Q: What is the target, and where does the binder sit on it?

A: The target is equistatin, from the sea anemone Actinia equina. The site is a largely hydrophobic helix and the loops around it. All structures and binding effects here are predictions from computer-built interfaces, not measurements.

Q: Here is the target sequence: SLTKCQQLQASANSGLIGAYVPQCKETGEFEEKQCWGSTGYCWCVDEDGKEILGTKIRGSPDCSRRKAALTLCQMMQAIIVNVPGWCGPPSCKADGSFDEVQCCASNGECYCVDKKGKELEGTRQQGRPTCERHLSECEEARIKAHSNSLRVEMFVPECFEDGSYNPVQCWPSTGYCWCVDEGGVKVPGSDVRFKRPTC

And here is the 78-residue minibinder that serves as the template until a variant betters it: MSEKKKIMKKFLKKLKKEIRKSKLSKEEAEMYIDFIEVIEKIADKLGTTEKAFKALKILKYNAEELAPFIEDFMKKYG

Predicted starting complex, target first:
Amino acid sequence: SLTKCQQLQASANSGLIGAYVPQCKETGEFEEKQCWGSTGYCWCVDEDGKEILGTKIRGSPDCSRRKAALTLCQMMQAIIVNVPGWCGPPSCKADGSFDEVQCCASNGECYCVDKKGKELEGTRQQGRPTCERHLSECEEARIKAHSNSLRVEMFVPECFEDGSYNPVQCWPSTGYCWCVDEGGVKVPGSDVRFKRPTC
Amino acid sequence: MSEKKKIMKKFLKKLKKEIRKSKLSKEEAEMYIDFIEVIEKIADKLGTTEKAFKALKILKYNAEELAPFIEDFMKKYG
């Protein structure tokens, strides 16, 4: 009888030009490397013919035992489906790292994770939480200004809630305000005293 | 604990020891140990089942240093 690969090959052979047709070994097993000739993409498959996540490239991957570029998130994503005690497969960013927010489809709970995908204590709630994120340049500058322990005339950058610089920066002790670009760099000639510039 | 579960648990412990002896970078070693601990939890909840063996297949393809050990185990018990 036909193997799984041979059955899929036969059913994919619909006569459409450019359709993906699984490649099978003479023994009937899936070739370790599968290619879609019309698109130029190739990928590695397991014994069941399922794509090994992270192996699909435009070109020819090495499907022998070399280390694939799978991250921990991607490896977990491949296996955590319907496992008791787990929320479900994790969400991974395009670069393979964990999304900072992970959600359970079954109950609507979401939580924040560290770089290893471990839940950060106290963050689980209904709906998406606001997770601690890497500090922006503005937020770092603000912390640095405060840590210098300057007494009175200290300049402290103003940041929006999303961490970006307020385009209008003011130094209350001097009465000056000025415009900044997205990187917090003063726009030359934008200084005004005792009023706010138009940026 | 079932006999299959004991065999799997013992094997996963062996894999972690092999990682610690290997020339893998600290980051790679930690990643594979973390993934093996996920496999341990899967085996604890579901037993030594298709899912646990699927996870070993993923590890085999990602961790060249472990592949021979995993192949031998799967030939004997898979």

Tell me if N62I in the binder compromises binding.

A: Yes, predicted binding is compromised. N62, on binder helix 3, rests against target L70 and M75. Isoleucine keeps those and adds target R66 and K67, but the binder moves and its M31 leaves target T71, L72 and M75. That loss may outweigh the gain.

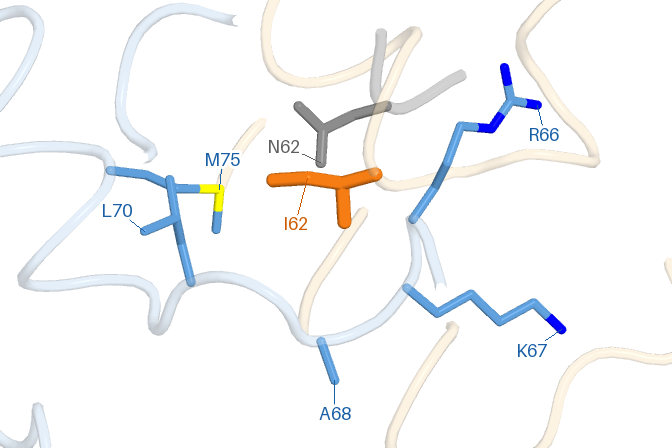
N62I beside target R66, K67, L70 and M75, with the old side chain gray, the new one orange and target residues blue. In every panel, a dashed line is a polar contact in that particular model; some don't hold up in repeat predictions, and the text doesn't count them.

Q: Rate K41V: helps, hurts, or neutral?

A: Hurts, as modelled. K41, on binder helix 2, lies against target W86, whereas valine only grazes target V83. The binder shifts, and its K51 loses a hydrogen bond to the target backbone. Valine is probably too short to reach the tryptophan ring.

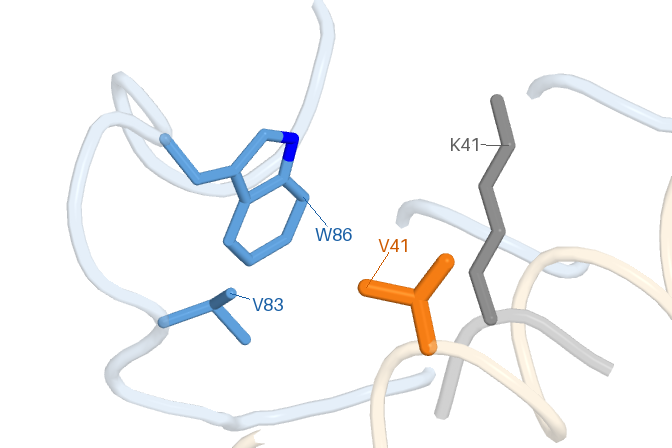
K41V with target V83 and W86.

Q: Is binding better after E71Y, or not?

A: Not better; the prediction is about unchanged. E71, on binder helix 4, has no lasting contact with the target, and tyrosine merely brushes target D48 in an altered pose.

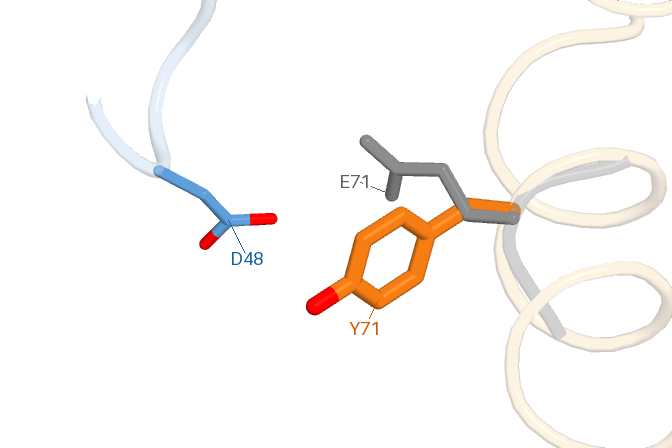
E71Y near target D48, with the old binder overlaid on the new pose.

Q: Should the K45A variant be considered a downgrade from the template?

A: No, a predicted upgrade, and it becomes the template. K45, on binder helix 2, contacts target P84 and W86, and alanine keeps only P84. Meanwhile binder V38 reaches target W86, binder K51 meets target I79, and binder E30 forms a salt bridge with target K116. A smaller side chain may let the helix settle better against the target.

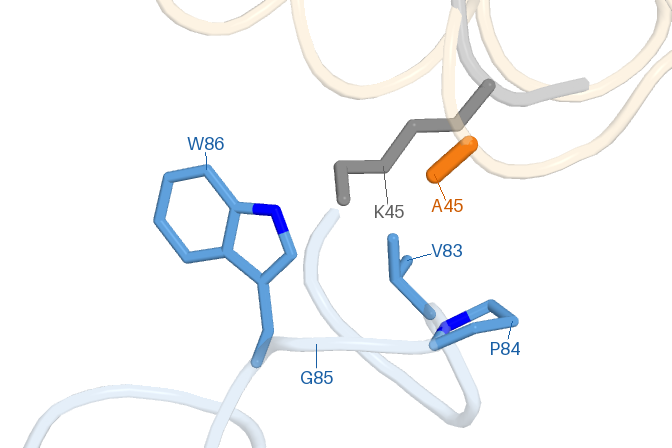
K45A with target V83, P84, G85 and W86.

Q: Is I58V something I'd regret ordering, binding-wise?

A: Not really; expected binding hardly changes. I58, on binder helix 3, touches target M75 and I79. Valine retains both and adds target L53 as the binder repositions, so a smaller hydrophobic residue seems sufficient. The template keeps isoleucine.

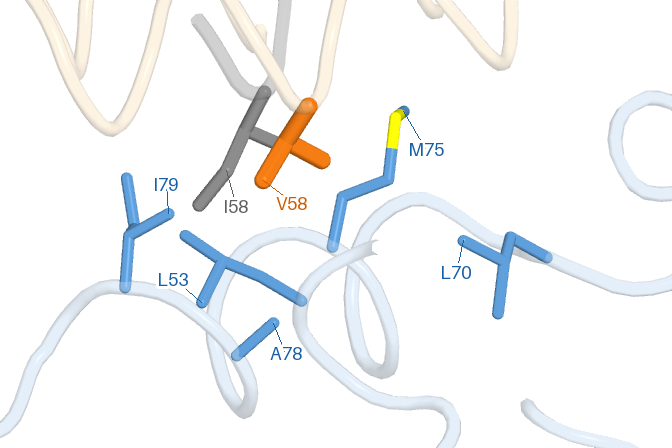
I58V with target L53, L70, M75, A78 and I79.

Q: Tell me if I58E compromises binding.

A: Yes, the modelled binding is weaker. Glutamate still reaches target M75 and I79, but the binder moves, and its I42 and K51 come away from that isoleucine. Since valine is tolerated, the likely problem is a charge against a greasy surface, where it gives up water and gets little in return.

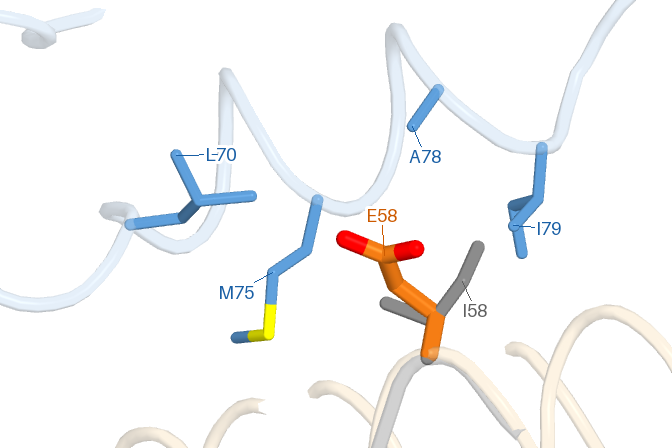
I58E near target M75 and I79, with the old binder overlaid on the new pose.

Q: How would you rate D34L: helps, hurts, or neutral?

A: It is predicted to hurt. D34, on binder helix 2, touches target L72 and forms a salt bridge with target K116. Leucine contacts both in a shifted pose but cannot pair with the lysine's charge, which plausibly accounts for the drop.

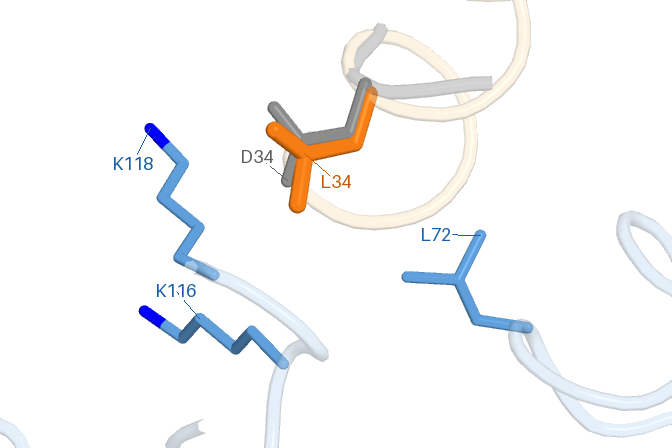
D34L near target L72, K116 and K118, with the old binder overlaid on the new pose.

Q: Is binding better after M31V, or not?

A: Not better; computed binding is much the same. M31, on binder helix 2, spans target T71, L72 and M75, and valine holds only L72. The binder moves and makes new hydrogen bonds elsewhere, including to target E182, which may compensate.

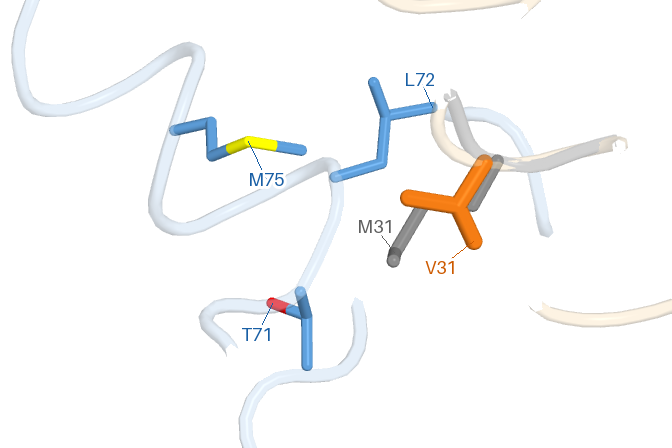
M31V near target T71, L72 and M75, with the old binder overlaid on the new pose.

Q: Would the M31L variant count as a downgrade?

A: No, the prediction is essentially a lateral move. Leucine keeps target L72 and M75 but gives up T71 as the binder resettles. The position seems to accept hydrophobic side chains of several shapes, and methionine stays in the template.

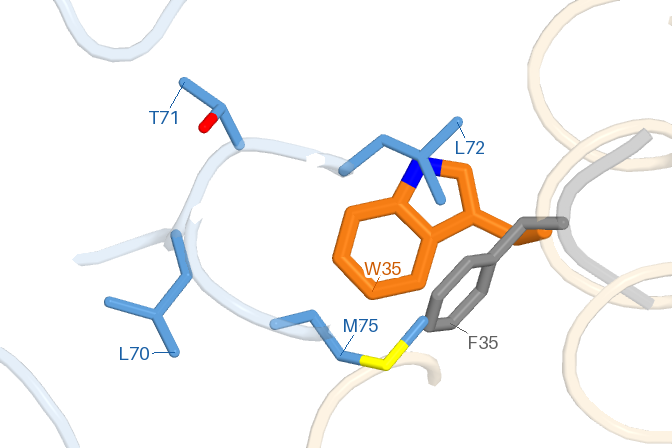
F35W near target L70, T71, L72 and M75, with the old binder overlaid on the new pose.

Q: That passes over F35W, which comes between M31V and M31L. Would I regret ordering it?

A: Probably; predicted binding gets worse. F35, on binder helix 2, nestles among target L72, M75, M76 and I79. Tryptophan trades M76 and I79 for target L70 and T71, and binder M31 is displaced from target T71 and L72. The larger ring appears not to fit the same space. M31L, which follows, is therefore built with F35 intact.

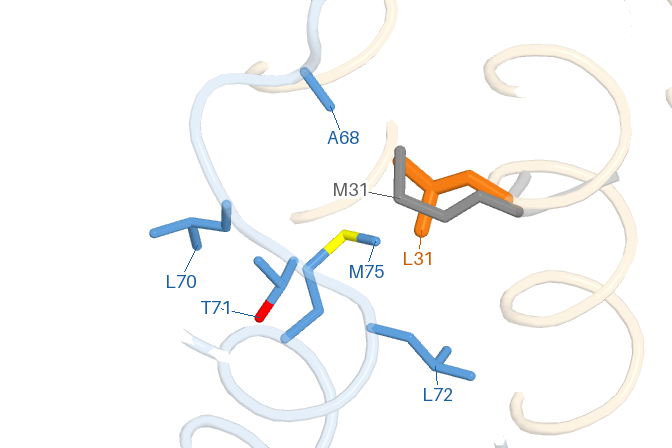
M31L near target T71, L72 and M75, with the old binder overlaid on the new pose.

Q: Tell me if K51G compromises binding.

A: No, predicted binding is intact. K51, on binder helix 3, touches target I79 and V83 and hydrogen-bonds to the backbone of target V81, which glycine only skims. Binder L46 now meets target V81 and V83, and binder I42 meets target W86, perhaps making up the difference. The substitution is not kept.

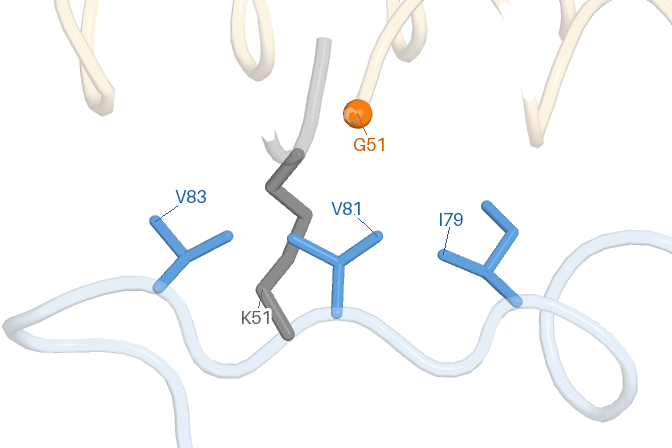
K51G with target I79, V81 and V83.

Q: Rate Y61H: helps, hurts, or neutral?

A: Helps slightly, by prediction, and it joins K45A in the template. Y61, on binder helix 3, leans on target I52, while histidine has only a glancing contact with target A68. Neighboring binder N62 gains target A69, but the contacts do not clearly explain the improvement.

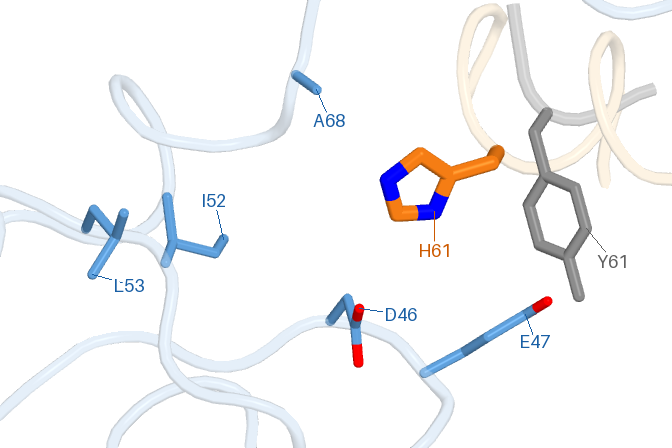
Y61H with target D46, E47, I52, L53 and A68.

Q: Is binding better after F35E, or not?

A: Not. It's predicted to be far worse. Of phenylalanine's target partners, L72, M75, M76 and I79, glutamate retains only M75. The binder is displaced, and its M31 loses its hold too. A carboxylate presumably cannot replace an aromatic ring in the middle of a hydrophobic patch.

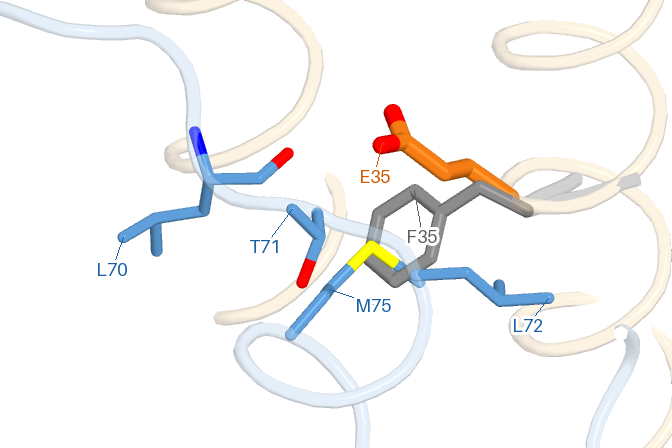
F35E near target L70, T71, L72 and M75, with the old binder overlaid on the new pose.

Q: Should we consider the E30Q variant a downgrade?

A: Yes, a slight one in the prediction. E30, on binder helix 2, forms a salt bridge with target K116, which glutamine hardly reaches. The side chains are similar in size, so the missing charge is a likely cause, although binder V38 and K41 also lose target W86.

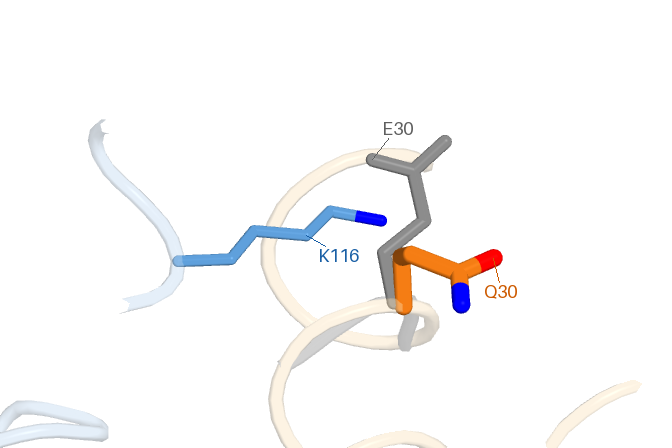
E30Q near target K116, with the old binder overlaid on the new pose.

Q: Is K51R something I'd regret ordering?

A: No, it slightly improves modelled binding and is carried into the template. Like lysine, arginine touches target I79 and hydrogen-bonds to the backbone of target V81. It gives up target V83 but adds a bond to the I79 backbone, while binder I42 gains target W86. Its broad guanidinium group may suit bridging nearby carbonyls.

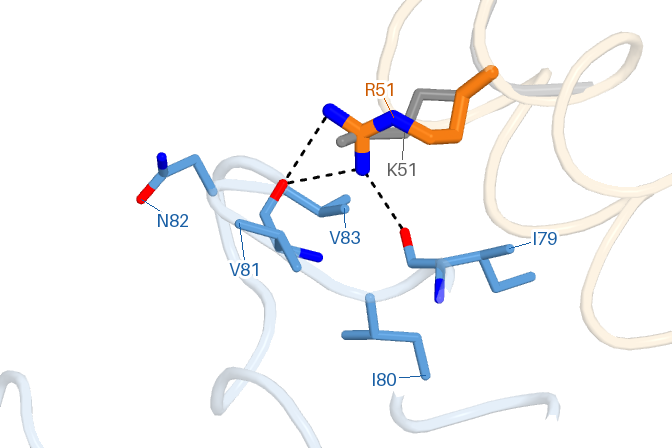
K51R near target I79, V81 and V83, with the old binder overlaid on the new pose.

Q: Tell me if A45L compromises binding.

A: Yes, binding is expected to suffer. Alanine sits lightly beside target V83, P84 and W86. Leucine presses on W86, and binder I42 loses both target I79 and W86. As with lysine, a larger residue here seems to come at its neighbors' expense.

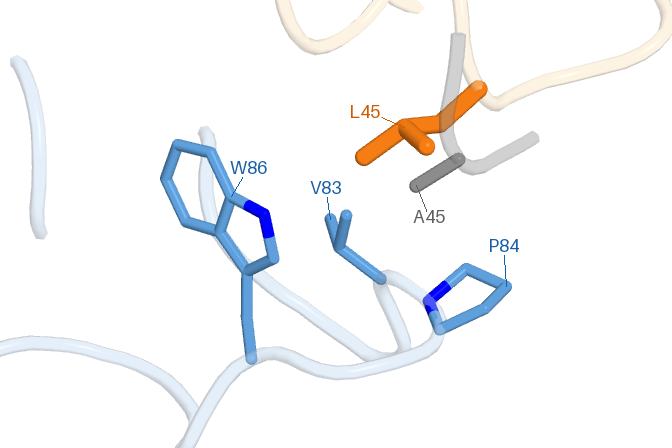
A45L with target V83, P84 and W86.

Q: Rate R51N: helps, hurts, or neutral?

A: Hurts, as computed. Asparagine keeps the hydrogen bond to the target I79 backbone but loses the one to V81, along with arginine's packing against I79. Glycine does without lysine's V81 bond at no clear cost, so other losses may matter too: binder D34, K41 and I42 part from target L72, W86 and I79, respectively.

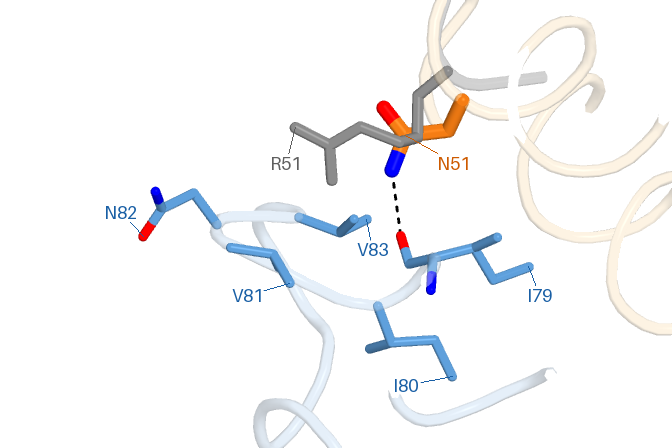
R51N with target I79, I80, V81, N82 and V83.

Q: Which design comes out best overall?

A: The K45A/K51R/Y61H variant. It is predicted to bind far better than the starting design, with moderate confidence in the modelled interface. Its sequence is: MSEKKKIMKKFLKKLKKEIRKSKLSKEEAEMYIDFIEVIEKIADALGTTERAFKALKILKHNAEELAPFIEDFMKKYG

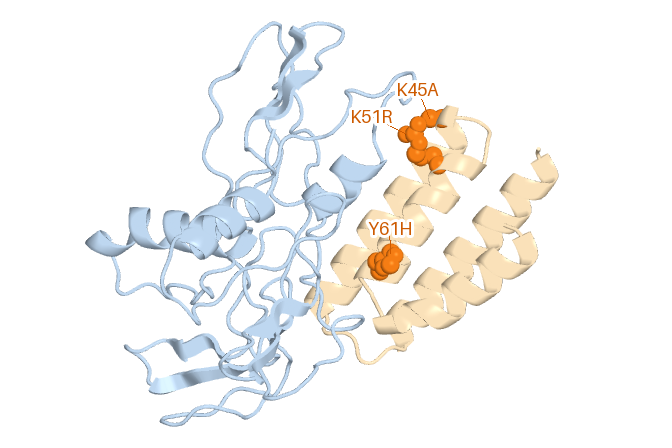
The whole final complex, with the target pale blue, the binder pale orange and the K45A/K51R/Y61H side chains as orange spheres.

Q: What does this target want from a binder?

A: The predictions favor a hydrophobic face against target L72, M75, M76 and I79, centered on phenylalanine at binder position 35. Around it, binder position 31 accepts methionine, leucine or valine, and 58 accepts isoleucine or valine. Binder V38 and I42 extend that face toward target W86, though neither is varied here.

Beside the target loop carrying W86, they favor a long side chain such as lysine at binder 41, a small alanine at 45 and, narrowly, arginine at 51 to bond with the target backbone. They also favor acidic residues at binder 30 and 34 opposite target K116, asparagine at 62 and, slightly, histidine at 61.

They argue against negative charge at binder 35 or 58, extra bulk at 35 or 45, valine at 41, asparagine at 51, and swapping the polar residues at 34 and 62 for branched hydrophobic ones.